# Minibinder variants against a Moorena TerB family protein

The target is a TerB family tellurite resistance protein from Moorena.

Target sequence: MNTNKTLLAFLLALSDLDTPLSKAENKMLAEIGDQLDAQPLAWERYTKPKLLEMIAANPKLNQRYQSYYKQLDTTVDIPPDYIPTEAEIQPVNTPSRTSIMRGHKPKSSPTSYDQQINNIVIVVSRTEQPEAAVKQLPLEKLKQFLGTSKK

Starting minibinder, 94 residues: NRVVRRFRRKLRRFVRKYGLERSYRYYYRKLRRALRSRNPMKRLDALFDIAYGIFLARYKRTRSRRRKEAYKRFFDEAHYAYEESKEELRRLLQ

Backbone model:
């Protein structure tokens, strides 16, 4: 299963938005993040369809998502250095909503960038403005890599 | 279909193992229409939807870390059994 193309394309698309997500979109994204945290194994049947539904309902987000997903679909492997590290996500890893969560603490060191991508989405999903939070992440190298390595 | 019946038996064992019988009965009734589908894949999916419904409701309700972990394990066991059953059913339908 290649779950990270969807999440990574979503993060990249979100970083391109110039308008805030709606209240309904923020709520849906927070629920998606909670589901990713609570049960990663629910991704394919329950969590992924919910995320795709949210993306599809937002034309600007969907346009960027589809473009990034296509670029990612034609890419073999992404160097680990292009995925934001645990240290790089810490500035946005703060509970800014009235949540019982005190941030997101990964269970163990990620062994693949799939798990780190999940962590990033969870952290971003818990912020007041996910579209602003994701822009604080160092994604520009990844965007350039996808643009120049496209086949 | 014997694959669907086998998965249901496994699911019921997991339900008993974690003490979730009341929740199982509730979701079984709620999903009765899908559980009676003529399509065995839809019946299998509906049984797994029971496991997810139980997990989601119980995980959200408890503050106990020990119980949260138990509910995650319940879903893990159900998920692996479901994936095995789904693959076997696909082979039989080809």
């Amino acid at each position: 299963m290649n779950t990270n193309k969807t999440l990574l394309a979503f993060l990249l698309a979100l970083s391109d938005l110039d308008t805030p997500l709606s209240k309904a979109e923020n709520k849906m994204l927070a629920e998606i993040g909670d589901q990713l945290d609570a049960q990663p194994l629910a991704w394919e049947r329950y969590t992924k369809p919910k995320l795709l539904e949210m993306i599809a309902a937002n034309p600007k987000l969907n346009q960027r998502y589809q473009s990034y997903y296509k670029q990612l679909d034609t890419t073999v492997d992404i160097p680990p250095d292009y995925i934001p590290t645990e240290a790089e996500i810490q500035p946005v890893n703060t509970p800014s909503r009235t949540s019982i969560m005190r941030g997101h603490k990964p269970k163990s060191s990620p062994t693949s960038y799939d798990q780190q991508i999940n962590n990033i989405v969870i952290v971003v999903s818990r912020t007041e403005q996910p579209e602003a939070a994701v822009k604080q992440l160092p994604l520009e190298k990844l965007k350039q890599f996808l643009g120049t390595s496209k086949k | 279909n014997r694959v669907v019946r086998r998965f249901r038996r496994k699911l019921r064992r997991f339900v008993r193992k974690y003490g979730l019988e009341r929740s199982y009965r509730y979701y079984y009734r709620k999903l009765r229409r899908a559980l009676r589908s003529r399509n065995p894949m839809k019946r299998l999916d509906a049984l797994f939807d029971i496991a997810y419904g139980i997990f989601l409701a119980r995980y959200k309700r408890t503050r106990s870390r020990r119980r949260k972990e138990a509910y995650k394990r319940f879903f893990d066991e159900a998920h692996y059994a479901y994936e095995e059953s789904k693959e076997e059913l696909r082979r039989l339908l080809q």

Every structure and binding effect described here is predicted by computation, not measured.

## Phe75 to Val

Phe75 to Val: a worse binder, by prediction. In the starting design, Phe75 on binder helix 4 rests against the target's Gln39, Leu41 and Ala42. With valine there, the complex cannot be modelled reliably. The short, branched side chain probably cannot span the patch that the ring covers. The starting design remains the current lead.

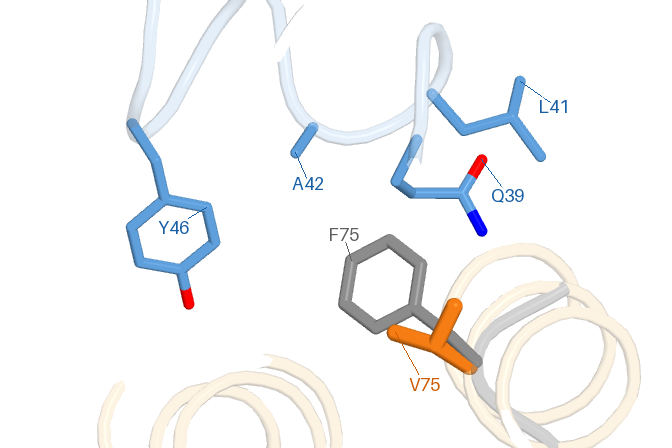
Phe75 to Val, laid onto the earlier pose, with the old side chain gray, the new one orange, and target Gln39, Leu41, Ala42 and Tyr46 blue. These views use one predicted model apiece and draw its polar contacts as dashes; some don't hold up in repeat predictions, and the text doesn't count them.

## Lys72 to Glu

For the Lys72 to Glu mutant, the predicted affinity declines. Lys72, on helix 4, lies against target Ala38, while the mutant has no dependable bound pose. Glutamate is shorter and brings a negative charge near target Asp37, and either feature could be unfavorable. The change is dropped.

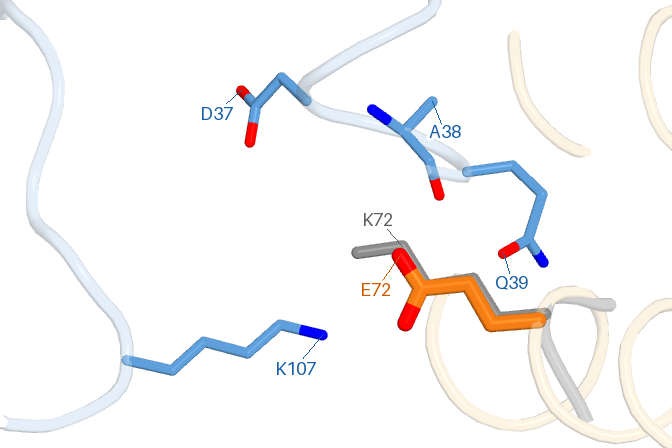
Lys72 to Glu, laid onto the earlier pose, with target Asp37, Ala38, Gln39 and Lys107.

## Ser85 to Ala

If Ser85 to Ala is engineered into this binder, the target is expected to find it an essentially unchanged partner. Neither side chain at this helix 4 position keeps contact with the target, so the hydroxyl appears to add little. The current lead keeps serine.

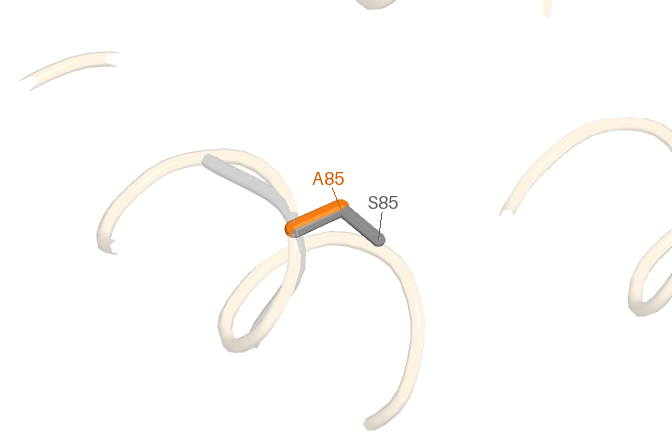
Ser85 to Ala, with the old binder laid onto the new pose and no target residue close enough to draw.

## Lys72 to Arg

If Lys72 to Arg is applied, binding is predicted to go up. Arginine preserves lysine's contact with target Ala38 and adds hydrogen bonds to the backbone of target Asp37 and Ala38, plus a main-chain hydrogen bond with target Gln39. Its guanidinium group keeps the positive charge and spreads its donors over a wider edge, which plausibly suits the backbone carbonyls at the end of a target helix. This mutant becomes the current lead.

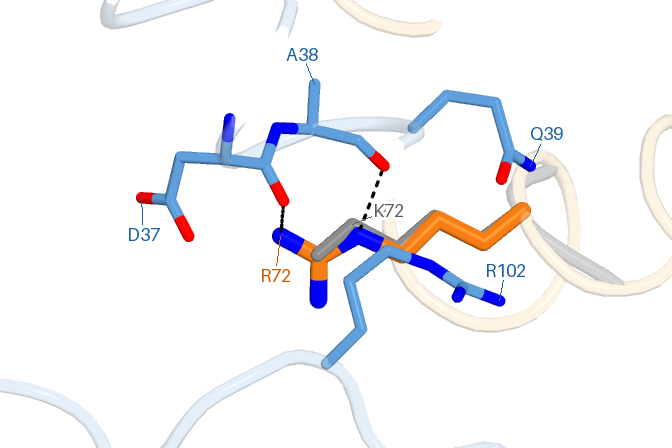
Lys72 to Arg, with the old binder laid onto the new pose, beside target Asp37, Ala38, Gln39 and Arg102.

## Arg72 to Leu

Modelled binding with Arg72 to Leu worsens sharply. A leucine side chain cannot donate the hydrogen bonds that arginine makes to target Asp37 and Ala38, and no convincing pose emerges. Taken with lysine and glutamate, this suggests that the site rewards reach and hydrogen bonding, perhaps helped by positive charge. Arg72 stays.

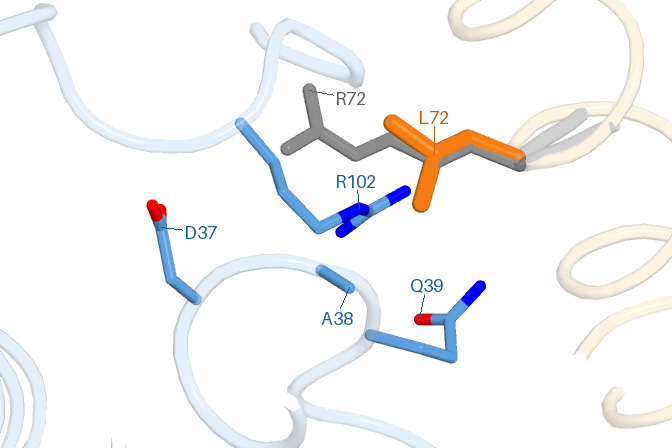
Arg72 to Leu, laid onto the earlier pose, with target Asp37, Ala38, Gln39 and Arg102.

## Tyr52 to Trp

Tyr52 to Trp is predicted to render the binder far more potent at binding the target. Tyr52, on helix 3, sits against target Ala42 and Tyr46. Tryptophan retains those contacts and also reaches target Gln35, so the larger indole probably fills space that tyrosine leaves open. Trp52 joins Arg72 in the current lead.

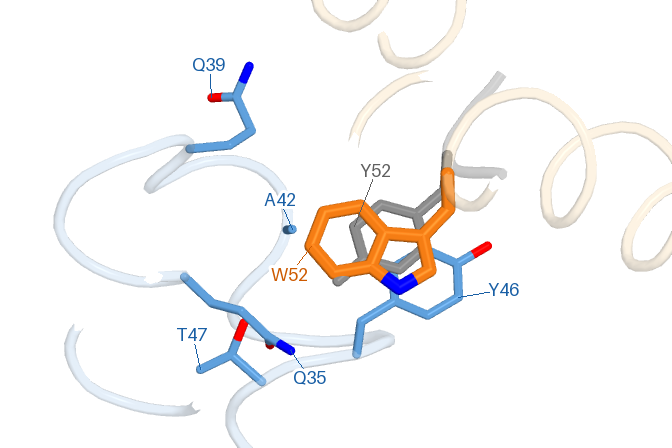
Tyr52 to Trp, with target Gln35, Gln39, Ala42, Tyr46 and Thr47.

## Trp52 to Phe

Trp52 to Phe: a far worse binder, as computed. Phenylalanine still meets target Ala42 and Tyr46 but no longer touches Gln35. The pose also shifts, and binder Asp76 and Tyr80 lose their contact with target Leu41. An aromatic ring alone seems insufficient, and the bulk of the indole may help seat the neighboring helix as well. Trp52 is retained.

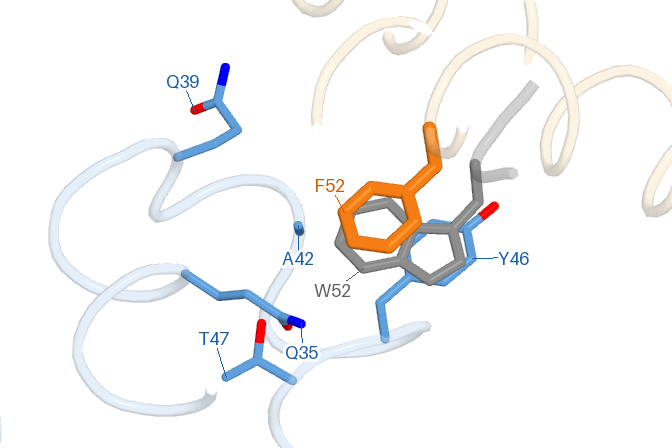
Trp52 to Phe, with target Gln35, Gln39, Ala42, Tyr46 and Thr47.

## Asp76 to Thr

For the Asp76 to Thr mutant, the computed affinity improves. In the current lead, Asp76 on helix 4 hydrogen bonds to target Gln39 and touches target Leu41. Threonine keeps only the Leu41 contact, so the contacts alone do not explain the gain. One possibility is that a neutral side chain with a methyl group is cheaper to bury beside leucine than a carboxylate. Thr76 is carried forward with Trp52 and Arg72.

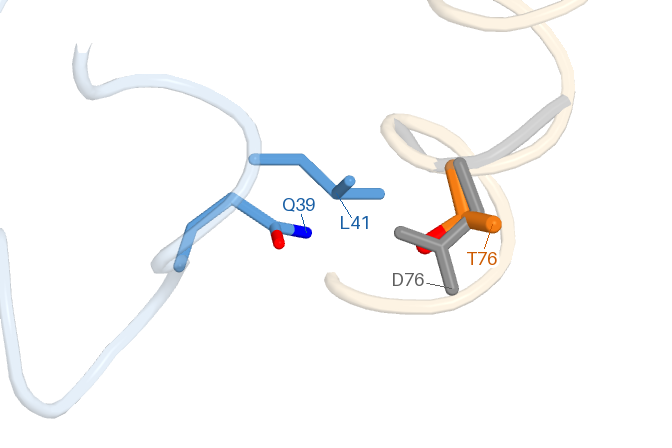
Asp76 to Thr, with target Gln39 and Leu41.

## Tyr80 to Trp

With Tyr80 to Trp built in, the target is predicted to find the binder about as tight a partner as before. Either ring at this helix 4 position leans on target Leu41. Unlike at position 52, the indole reaches no further target residue, which may be why its size earns nothing. Tyr80 stays.

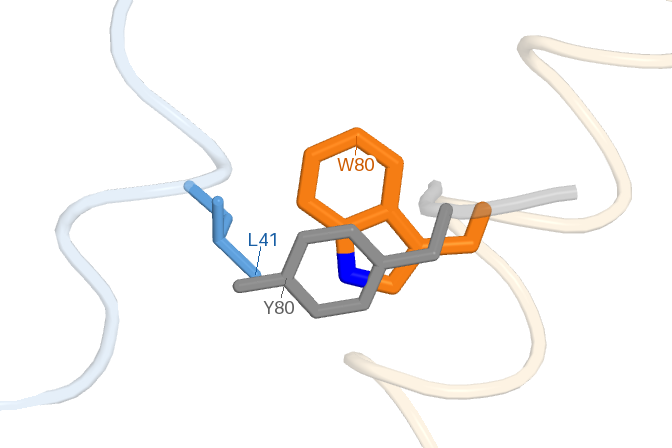
Tyr80 to Trp, with target Leu41.

## Asn1 to Ser

If Asn1 to Ser is applied, binding is expected to stay flat. The residue lies in a loop at the binder's amino terminus and has no lasting contact with the target in either form. The change is not kept.

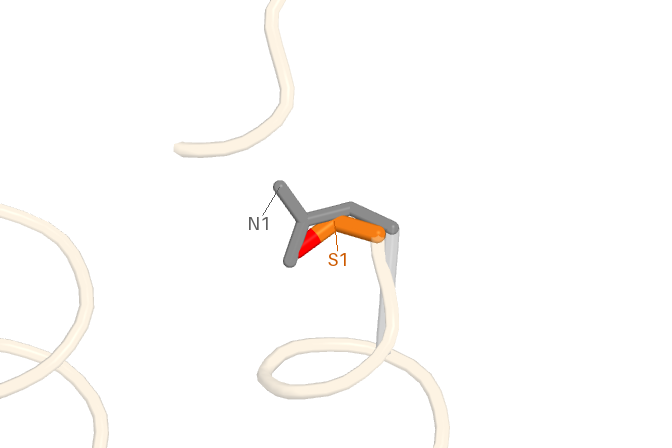
Asn1 to Ser, with the old binder laid onto the new pose and no target residue near enough to show.

## Phe75 to Ala

Predicted binding with Phe75 to Ala worsens greatly. Alanine still touches target Gln39 but gives up Leu41 and Ala42, and the binder shifts. Binder Asp49 loses its main-chain hydrogen bond with target Tyr46, binder Phe55 leaves target Ala38, and binder Arg72 loses its bond to the backbone of target Asp37.

The new pose brings binder Trp52 against target Gln39 and forms a salt bridge between binder Lys60 and target Glu31, but these do not compensate. Together with the valine mutant, this points to the Phe75 ring as an anchor for the wider interface. It remains in place.

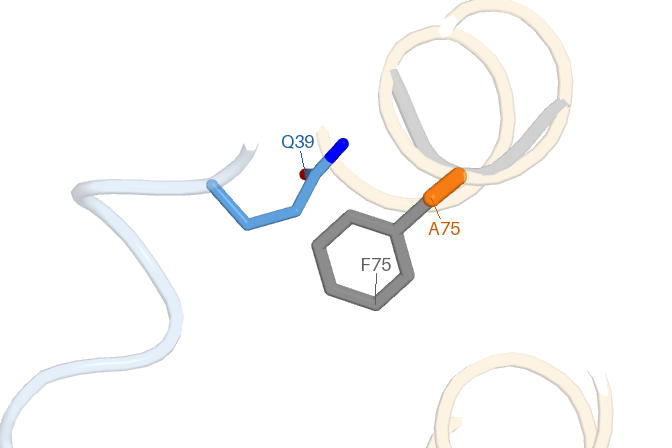
Phe75 to Ala, with the old binder laid onto the new pose, beside target Gln39.

## His79 to Val

His79 to Val renders the binder much less potent in predicted binding. Both residues contact target Leu41 from helix 4, but in the mutant binder Phe75, a turn away, loses its own contact with that leucine. Histidine may help organize the packing around Leu41, and valine may also sit less well in the helix. The lost contact only partly accounts for so large a drop. His79 is kept.

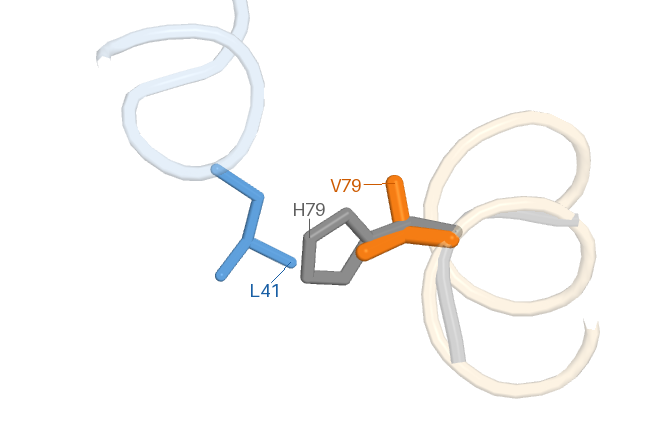
His79 to Val, with the old binder laid onto the new pose, beside target Leu41.

## Trp52 to Ile

Trp52 to Ile: a far worse binder in the prediction. Tryptophan covers target Gln35, Ala42 and Tyr46, whereas the mutant's placement is too uncertain to assign contacts. Isoleucine is hydrophobic but compact, so the result fits the inference from tyrosine and phenylalanine that this site favors a broad, flat surface. The current lead stands.

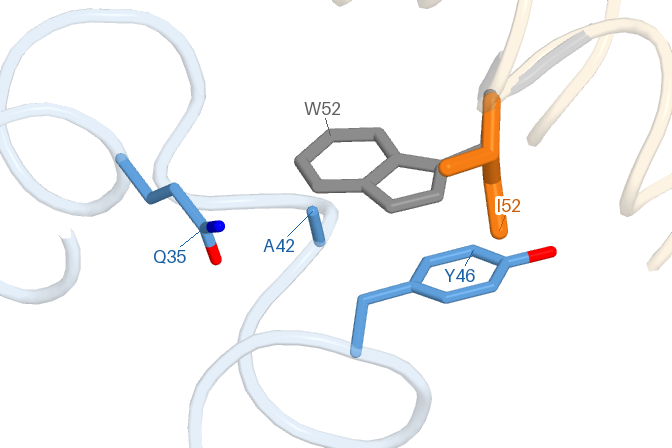
Trp52 to Ile, laid onto the earlier pose, with target Gln35, Ala42 and Tyr46.

## Tyr59 to Phe

For the Tyr59 to Phe mutant, the modelled affinity holds steady. This helix 3 ring lies against target Ala38 with or without its hydroxyl, which suggests that the ring supplies the useful contact. The current lead keeps tyrosine.

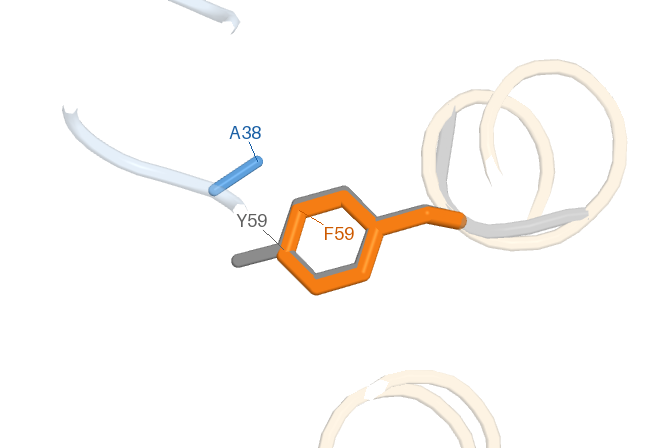
Tyr59 to Phe, with the old binder laid onto the new pose, beside target Ala38.

## Asp45 to Asn

If Asp45 to Asn is engineered in, the target is expected to find the binder much the same partner. Binder Asp45, on helix 3, lies alongside target Arg45 and forms a salt bridge with it. Asparagine keeps the contact but loses the bridge. That charge pair appears dispensable, perhaps because binder Asp49 also pairs with the same arginine. The change is not carried forward.

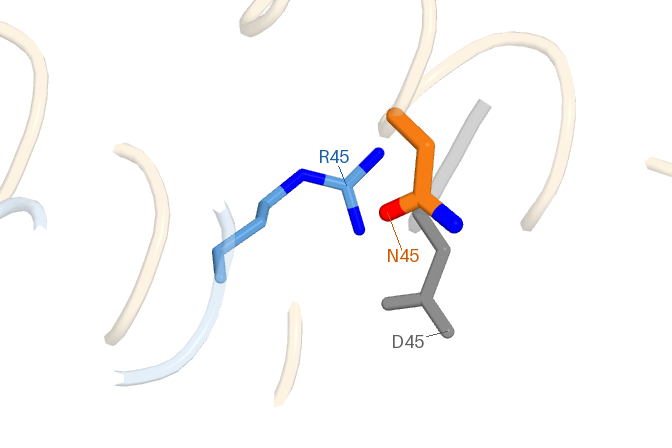
Binder Asp45 to Asn, with target Arg45.

## Final design

The best design overall combines Tyr52 to Trp, Lys72 to Arg and Asp76 to Thr. It is predicted to bind far better than the starting design, and its interface is modelled with confidence.

Final sequence: NRVVRRFRRKLRRFVRKYGLERSYRYYYRKLRRALRSRNPMKRLDALFDIAWGIFLARYKRTRSRRRKEAYRRFFTEAHYAYEESKEELRRLLQ

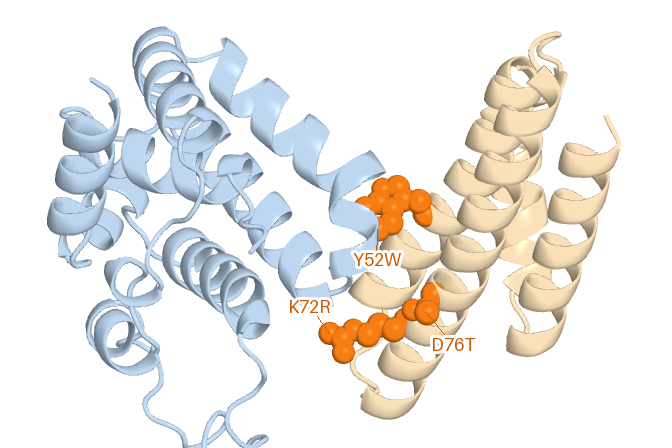
The whole final complex, with the target pale blue, the binder pale orange, and the changed side chains Trp52, Arg72 and Thr76 as orange spheres.

## What this target wants

The predictions favor a binder whose helices 3 and 4 cover the target from Gln35 to Tyr46 with a largely aromatic face. The key binder residues are a broad tryptophan at 52 reaching target Gln35, a phenylalanine at 75 spanning target Gln39, Leu41 and Ala42, and an arginine at 72 bonding to the target backbone. Beside target Leu41, they prefer histidine to valine at 79 and threonine to aspartate at 76.

Binder positions 45, 59 and 80 each tolerate the conservative change tried, and the changes at 1 and 85, which lack stable target contacts, make little difference. Binder Phe48, Asp49, Phe55 and Tyr82 also touch the target, but their importance is untested. The predictions argue against smaller side chains at 52 or 75, glutamate or leucine at 72, and valine at 79.